The starting design is a 93-residue minibinder that lays its second helix across the sheet of a Planctomycetia toxin, while a short strand near its tail pairs with a target strand.

Target: MEGHLTGSYLVRAYRPAFQEARKLLPRQRDFAELRRHALKLRFWPENHPETEDGQVLDLDWSWVRSLSGKNIGELRIGDTIAGHDNLRVIFFVPQEKTKPPIIWVLAAFQKKRDDFSKA

Starting binder: MDEEELERIEEPLYRLLADSGLSAHEQKAFVAWVKFRLAMGEPIEEIKRAAREALDVDIDDEELDEAVTEQLSRVLRRRSGDPVVDLEREDDD

Here is the predicted structure of the unmutated complex.
């Protein structure tokens, strides 16, 4: 029982989202970094989960405000990857849960800053 | 060829969002979500119901019917092939 982590999600992607991310980050090393950030969703919804190795992650997410009733969230990537800052991963958490439950990555893109009020 | 045709087929979905009140970022999230469900083969009527709930109650049925179509579903499923990538495993595409 100790080796069974309850509440852990599988993280899968919608293939066009994966393909767009590869275009944005064509070098394997950079794409892998984005992938590692997306895999933090395994620990959703905790903001600072601790891995089995004792590492504390930073899972900076929120619901997409106007779509909150549809379980669509965004993960904010604090790091700049290959010169792209403000990277976002859109994810979906189905209300119906499988075992294990799955979180779906639907999009990954760079968000241009067009709203200073968030500062 | 295929890119221009897909854009034309998708255009009504973006037009549906013109008066939605969603920001560009939110529109992108909504479109990705609808396209995902279409690519996964969910019934059209279920997707339309969900989209109506997401966009508030004043959606014209004809506009929604033009936006969420069997044609779009078929095109997305065909272009995606297997629409799922397991991020837990390395993919050698």
């Amino acid at each position: 029982m100790e080796g069974h982590l309850t509440g852990s999600y599988l993280v899968r992607a919608y293939r066009p989202a994966f393909q767009e991310a590869r275009k944005l980050l064509p070098r394997q090393r950079d794409f892998a970094e984005l992938r590692r950030h997306a895999l933090k969703l395994r620990f959703w919804p905790e903001n600072h989960p601790e891995t089995e190795d004792g590492q504390v992650l930073d899972l900076d997410w929120s619901w997409v405000r106007s779509l909150s009733g549809k379980n669509i969230g965004e993960l904010r990537i604090g790091d700049t990857i290959a010169g792209h800052d403000n990277l976002r991963v859109i994810f979906f958490v189905p209300q119906e849960k499988t075992k294990p439950p799955i979180i779906w990555v639907l999009a990954a893109f760079q968000k241009k800053r067009d709203d200073f009020s968030k500062a | 060829m295929d890119e221009e045709e897909l854009e034309r087929i998708e255009e009504p979905l973006y037009r549906l969002l013109a008066d939605s009140g969603l920001s560009a970022h939110e529109q992108k999230a909504f479109v990705a979500w609808v396209k995902f469900r279409l690519a996964m083969g969910e019934p059209i009527e279920e997707i339309k119901r969900a989209a109506r709930e997401a966009l508030d109650v004043d959606i014209d049925d004809e506009e929604l019917d033009e936006a969420v179509t069997e044609q779009l579903s078929r095109v997305l499923r065909r272009r995606s092939g297997d629409p799922v990538v397991d991020l837990e495993r390395e993919d050698d595409d």

Structures and binding outcomes alike are predictions from modeled complexes, not measurements. The binder's W33 and F36 rest on a hydrophobic patch around target F92 and L106, and its V85 and L87 make backbone hydrogen bonds to target A13 and V11. Each mutant is built on the baseline, the best design so far. Residues belong to the binder unless assigned to the target.

Is the R78S, V84T mutant worth pursuing? Loop residue R78 has no steady contact, while strand residue V84 packs on target R12 and W104.

Yes, it is predicted to bind better and becomes the baseline. T84 keeps the packing on target W104 and the backbone bond to target R15. Threonine may suit this partly polar site, though S78, still out of contact, could also contribute.

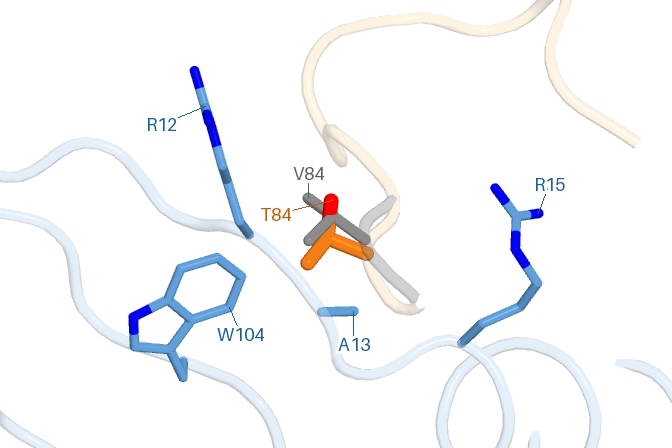
V84T beside target R12, R15 and W104, with the old side chain gray, the new one orange and target residues blue. Each close-up shows one of several predicted models, with close polar atoms joined by dashes; some don't hold up in repeat predictions, and the text doesn't count them.

Do H25L, R37L and A39H, all in helix 2, favor or disfavor binding? H25 touches target F109 and K111, R37 has no steady partner, and A39 meets target Y14.

They favor predicted binding and are carried forward. L25 settles among target V64, E74, I90 and F109, H39 hydrogen-bonds to target Y14, and L37 grazes target F92. Both the hydrophobic fit and the new bond plausibly help.

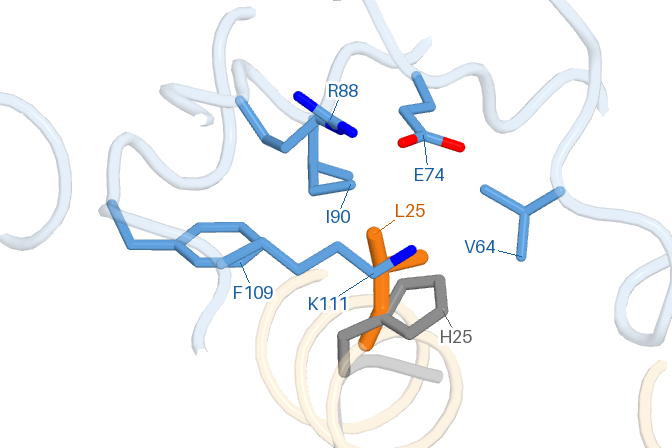
H25L among target V64, E74, I90 and F109.

Do F30Y, K35A and D93H compromise binding? In helix 2, F30 packs on target L67 and K35 on target Y14; terminal D93 now only brushes target R22.

No, the mutant is a predicted improvement and becomes the baseline. Y30 keeps its partner, A35 scarcely reaches target Y14, and H93 has no steady contact. Elsewhere, L6 meets target P16 and E4 no longer sits near the like-charged target E20, which may explain the gain.

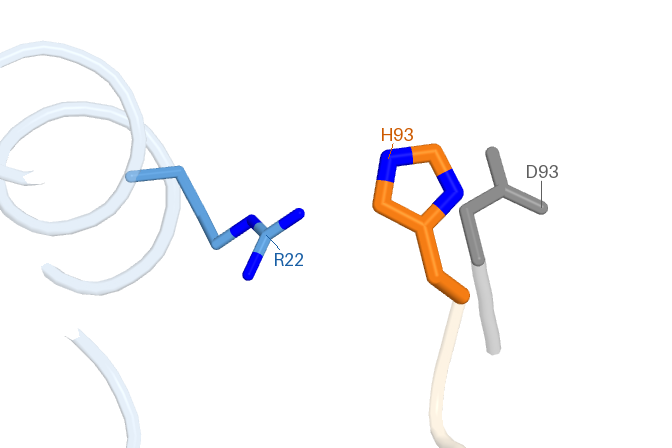
D93H near target R22.

Would L6M and A35H make any difference? L6, in helix 1, packs on target P16, and A35 lies just within reach of target Y14.

Yes, modeled binding is weaker. M6 keeps its contact and H35 adds a hydrogen bond to target Y14, so the contacts do not explain the decline.

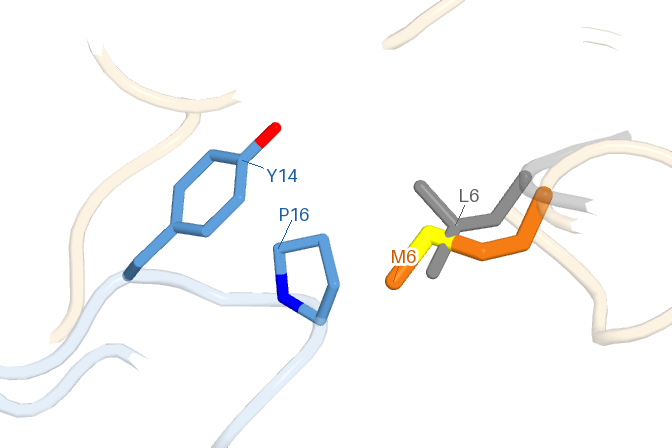
L6M beside target Y14 and P16.

Is A24H, V85D, H93Q worth pursuing? Only V85 has steady contacts, pairing with target A13 and packing on target R15 and F18.

No, it is predicted to bind worse. D85 keeps the backbone pairing but loses the packing, while H24 and Q93 remain unengaged. A carboxylate is probably a poor neighbor for the target's phenylalanine ring.

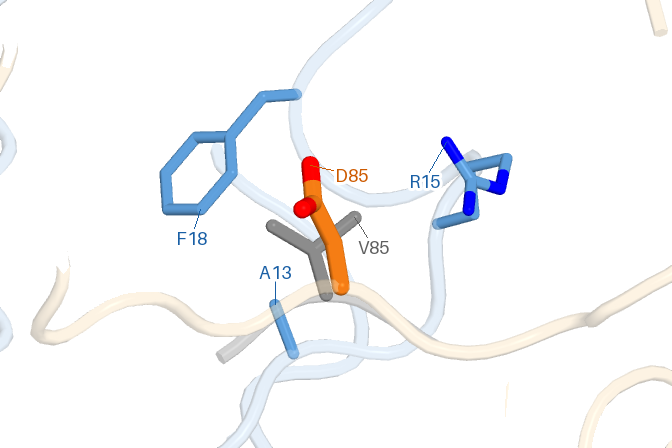
V85D with target A13, R15 and F18.

Do H39W, E88Y and R89K favor or disfavor binding? H39 hydrogen-bonds to target Y14. In the tail, E88 bonds to target R35 and the target V11 backbone and forms a salt bridge with target R42, while R89 grazes target R35.

They disfavor it in the model. W39 packs without the hydrogen bond. Y88 keeps the bond to target V11 but trades the arginine interactions for hydrophobic packing, and K89 changes little. Lost polar contacts at either site could be responsible.

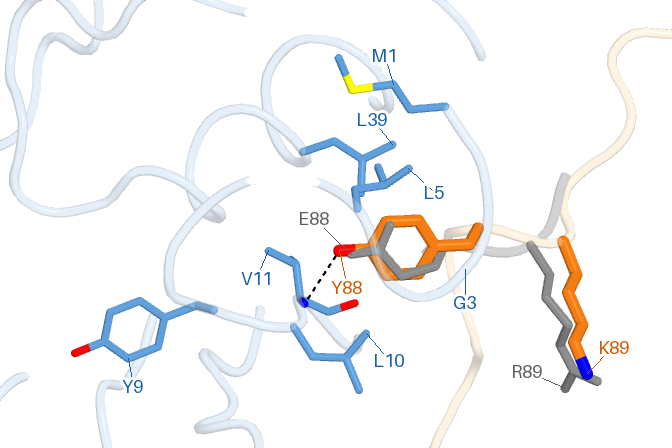
E88Y and R89K near target L5, L10, V11 and L39.

Do E3D, A54G and E90Q compromise binding? E3, in helix 1, forms a salt bridge with target K23; A54, in helix 3, packs on target K70; and tail residue E90 brushes target R35.

No, predicted binding roughly matches the baseline, which stays. D3 keeps the bridge and Q90 packs on target R35. G54 loses target K70, as does the E53 salt bridge, suggesting that these contacts are expendable or offset by gains elsewhere.

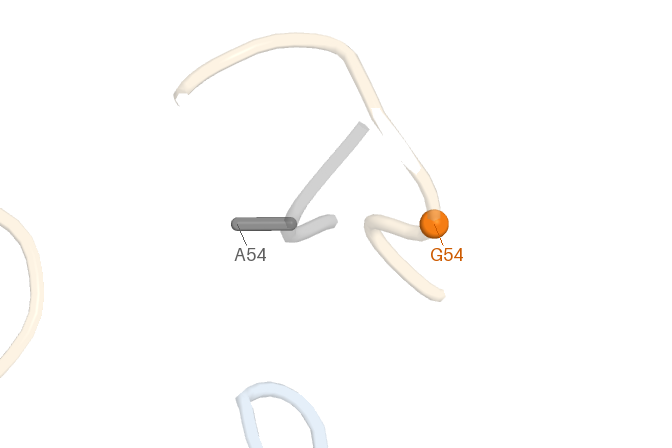
A54G, with the old binder laid onto the new pose and no target residue close enough to draw.

Would Y30F, H39W and D82E alter binding? Y30 rests on target L67, H39 bonds to target Y14, and loop residue D82 bonds through its backbone to target R15.

Yes, it is expected to weaken. F30 and E82 preserve their contacts, but W39 again lacks the hydrogen bond. That recurring loss points to histidine's value here, without isolating it.

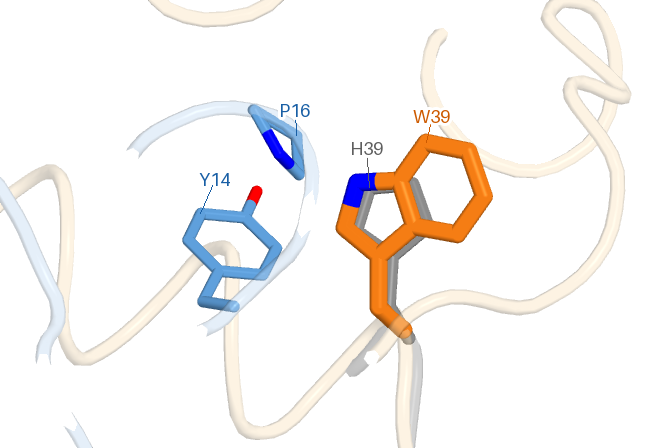
H39W beside target Y14 and P16.

Is L22F, A50Y, L87A worth pursuing? L22 in a loop and A50 in helix 3 skim target S66 and K70, respectively. L87 pairs with target V11 and packs on target V11, A13 and F18.

No, computed binding is worse. F22 packs on target S66 and Y50 stays marginal, but A87 retains only a backbone bond to target R35. Alanine is probably too small to fill the hydrophobic site anchoring the tail.

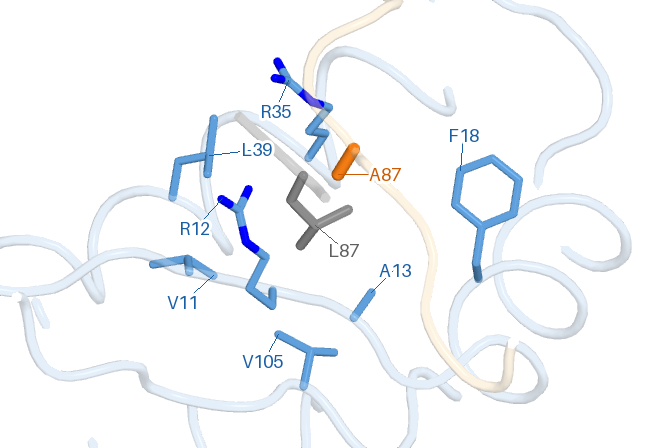
L87A among target V11, A13, F18 and R35.

Do L6A, F36L and M40A favor or disfavor binding? L6 touches target P16. In helix 2, F36 contacts target Y14, F92, W104 and L106, and M40 adjoins target W104.

They strongly disfavor predicted binding. A6 keeps its partner, but L36 holds only target W104, A40 loses contact, and H39 loses its hydrogen bond. The smaller side chains likely leave the aromatic patch underfilled.

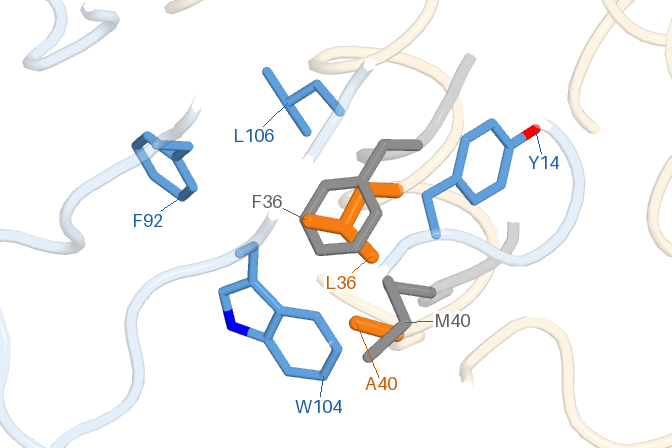
F36L and M40A facing target Y14, F92, W104 and L106.

Do A32M, F36Q and E90A compromise binding? A32, in helix 2, sits on target L106, F36 fills the aromatic patch, and E90 grazes target R35.

Yes, severely, according to the prediction. M32 adds contact with target Y14 and A90 stays peripheral. Q36 loses target F92 and puts a polar amide against hydrophobic neighbors, a likely cost, though methionine's bulk may share the blame.

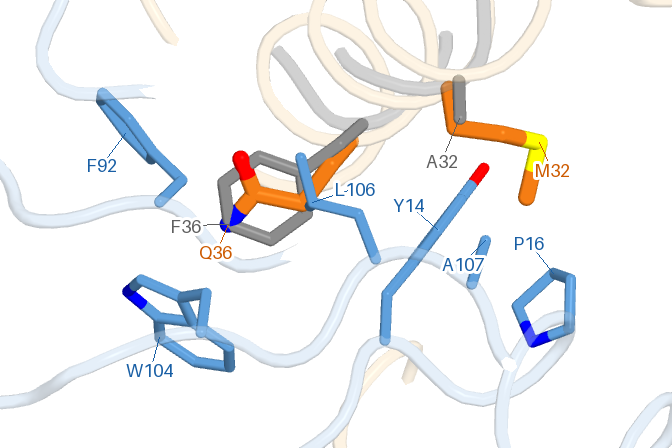
F36Q and A32M near target Y14, F92, W104 and L106.

Would L55F and E88L make a difference? Loop residue L55 lightly touches target S66 and L67, while E88 links to target V11, R35 and R42.

Yes, modeled binding is far weaker. F55 has no steady contact, and L88 packs on target H4 and L39 with all its former polar links gone. Leucine's inability to hydrogen-bond through its side chain is a plausible cause.

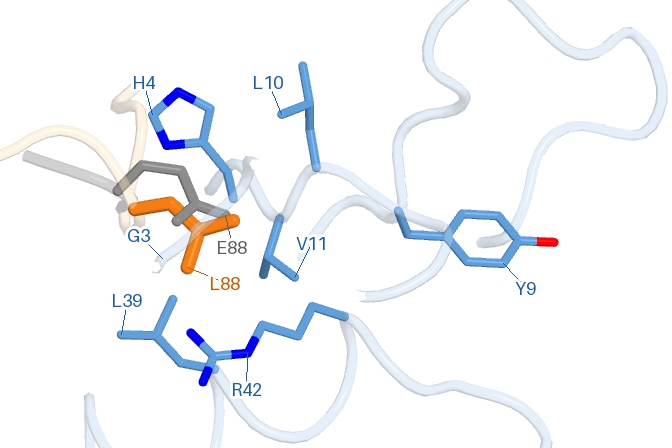
E88L near target H4, V11, L39 and R42.

Is A29M, A35L worth pursuing? These helix 2 alanines pack on target I90 and graze target Y14, respectively.

No, it is predicted to bind far worse. L35 stays marginal. M29 reaches target V64 as well as I90, while L25 loses both, along with target E74. Methionine seems to crowd its neighbor out of the pocket.

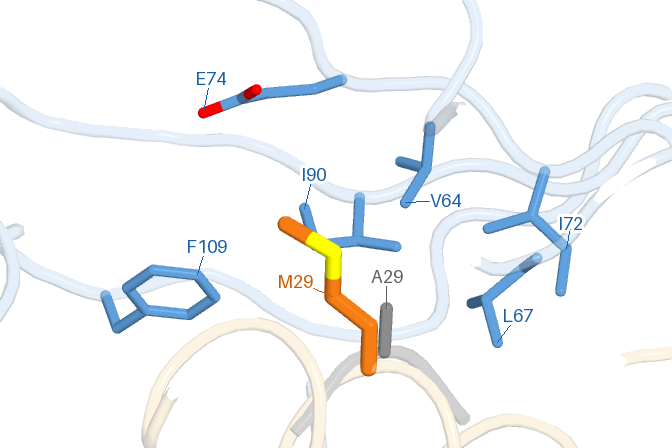
A29M among target V64, E74, I90 and F109.

Do E88Q and E90R favor or disfavor binding? E88 bonds to the target V11 backbone and both target R35 and R42; E90 only brushes target R35.

They do neither in the model, and the baseline stands. Q88 loses the salt bridge and the bond to target R35 but keeps the one to target V11, while R90 has no steady contact. A glutamate-sized polar group may matter more than its charge.

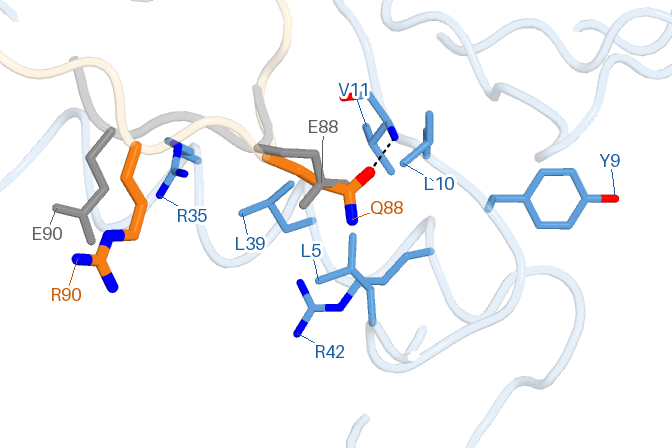
E88Q and E90R near target V11, R35 and R42.

Do E3L, A54R and L87I compromise binding? E3 pairs with target K23, A54 touches target K70, and L87 sits against target V11, A13 and F18.

No, predicted binding is about the same, so they are not adopted. L3 swaps its salt bridge for packing on target P16, Q19 and E20, and R54 makes only glancing contacts. I87 loses the backbone pairing but packs on target V11, F18 and L39, suggesting that similar hydrophobic bulk suffices.

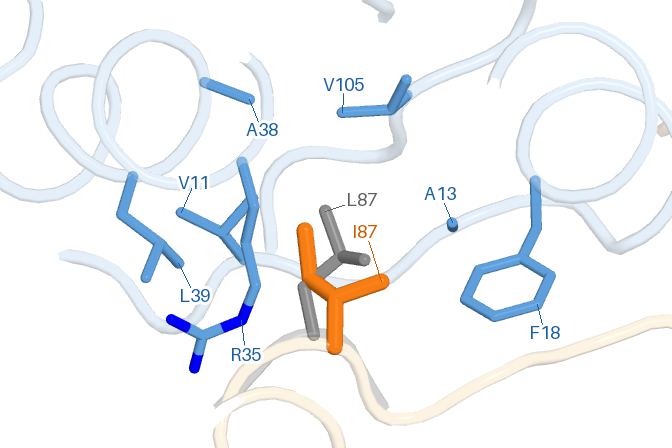
L87I among target V11, F18 and L39.

Would L22S, V85E and R89W alter binding? L22 and R89 skim target S66 and R35, respectively, while V85 packs on target R15 and F18.

Yes, it is expected to be much weaker. S22 and W89 have no steady partners. E85 gains a salt bridge with target R15 but, like aspartate, gives up the packing. That loss may combine with L25 slipping off target V64 and I90.

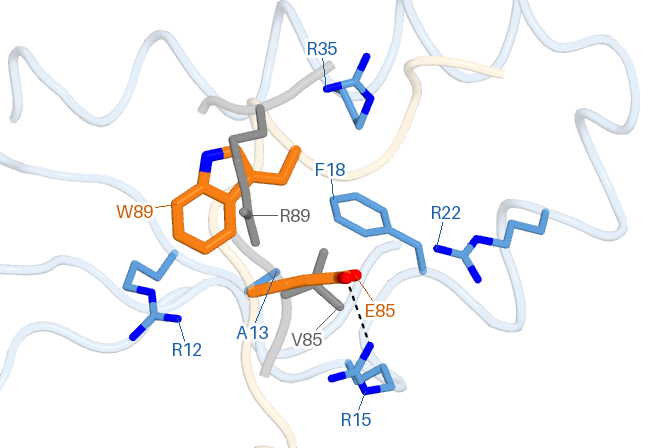
V85E and R89W near target R15, F18 and R35.

Is A24E, P83L worth pursuing? A24, in helix 2, has no steady contact, and loop residue P83 makes a backbone bond with target R15.

No, computed binding is worse. E24 grazes target K112 and L83 keeps the bond. D82 gains a salt bridge with target R15, but M40 leaves target W104. Proline's rigidity may help position the adjoining strand.

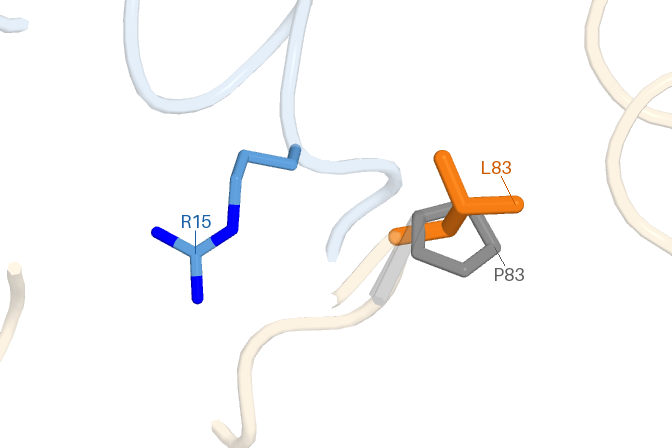
P83L beside target R15.

Do L37M and D86F favor or disfavor binding? L37 lightly touches target F92, and strand residue D86 skims target V11 and R12.

They disfavor predicted binding. M37 has no steady contact, F86 only grazes target R12, and T84 loses a hydrogen bond it makes to that arginine in the baseline. Removing a negative charge nearby may unsettle the arginine.

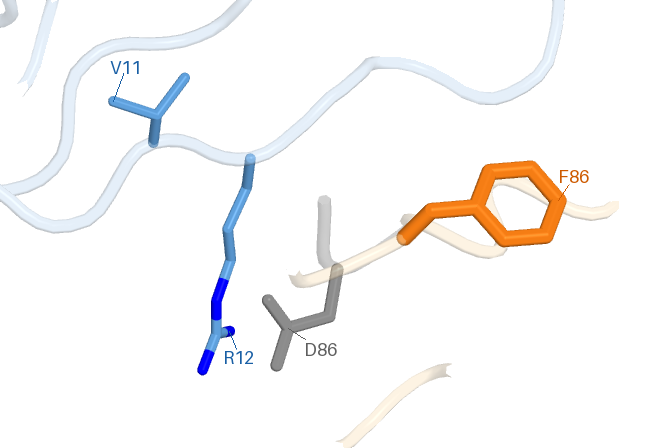
D86F beside target V11 and R12.

Do A32F, E53D and E88M compromise binding? A32 rests on target L106, E53 in helix 3 forms a salt bridge with target K70, and E88 makes the tail's polar links.

Yes, the model has it binding worse. F32 shifts to target Y14, E20 and A107, D53 loses the bridge, and M88 packs without hydrogen bonding. The result fits a polar preference at 88, though the other changes could contribute.

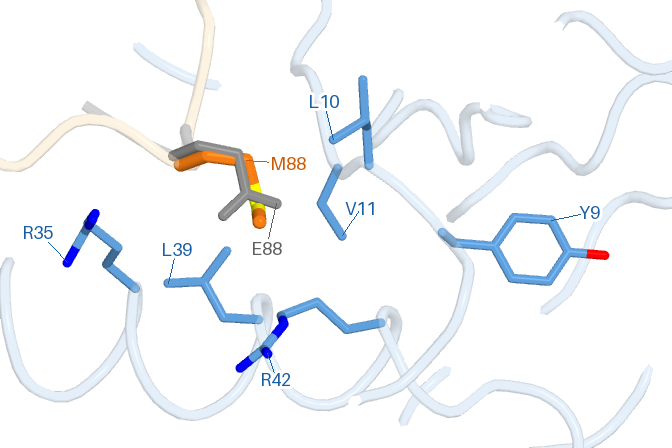
E88M near target L10, V11 and R42.

The best design carries R78S, V84T, H25L, R37L, A39H, F30Y, K35A and D93H. It is predicted to bind far better than the start, with a confidently modeled interface.

Final binder: MDEEELERIEEPLYRLLADSGLSALEQKAYVAWVAFLLHMGEPIEEIKRAAREALDVDIDDEELDEAVTEQLSRVLRSRSGDPTVDLEREDDH

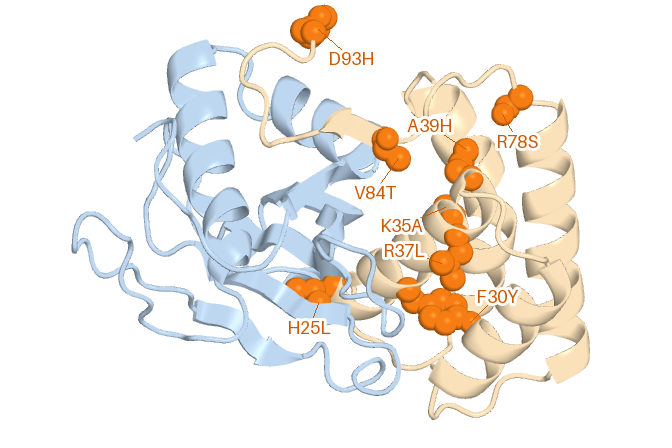
The final complex, with the target pale blue, the binder pale orange and side chains that differ from the start as orange spheres.

Although no change is tested alone, the predictions favor a hydrophobic face on helix 2: leucine at 25 against target V64 and I90, and W33, F36 and M40 over the aromatic patch. They favor small residues at 29, 32 and 35, and histidine at 39 to bond with target Y14. Along the tail, they favor proline at 83, threonine at 84, valine at 85, aspartate at 86, leucine or isoleucine at 87, and glutamate or glutamine at 88. The salt bridges to target K23 and K70 appear negotiable. The choices to avoid are crowding L25, replacing F36 with something smaller or polar, an acid at 85, shrinking L87, and a hydrophobic side chain at 88.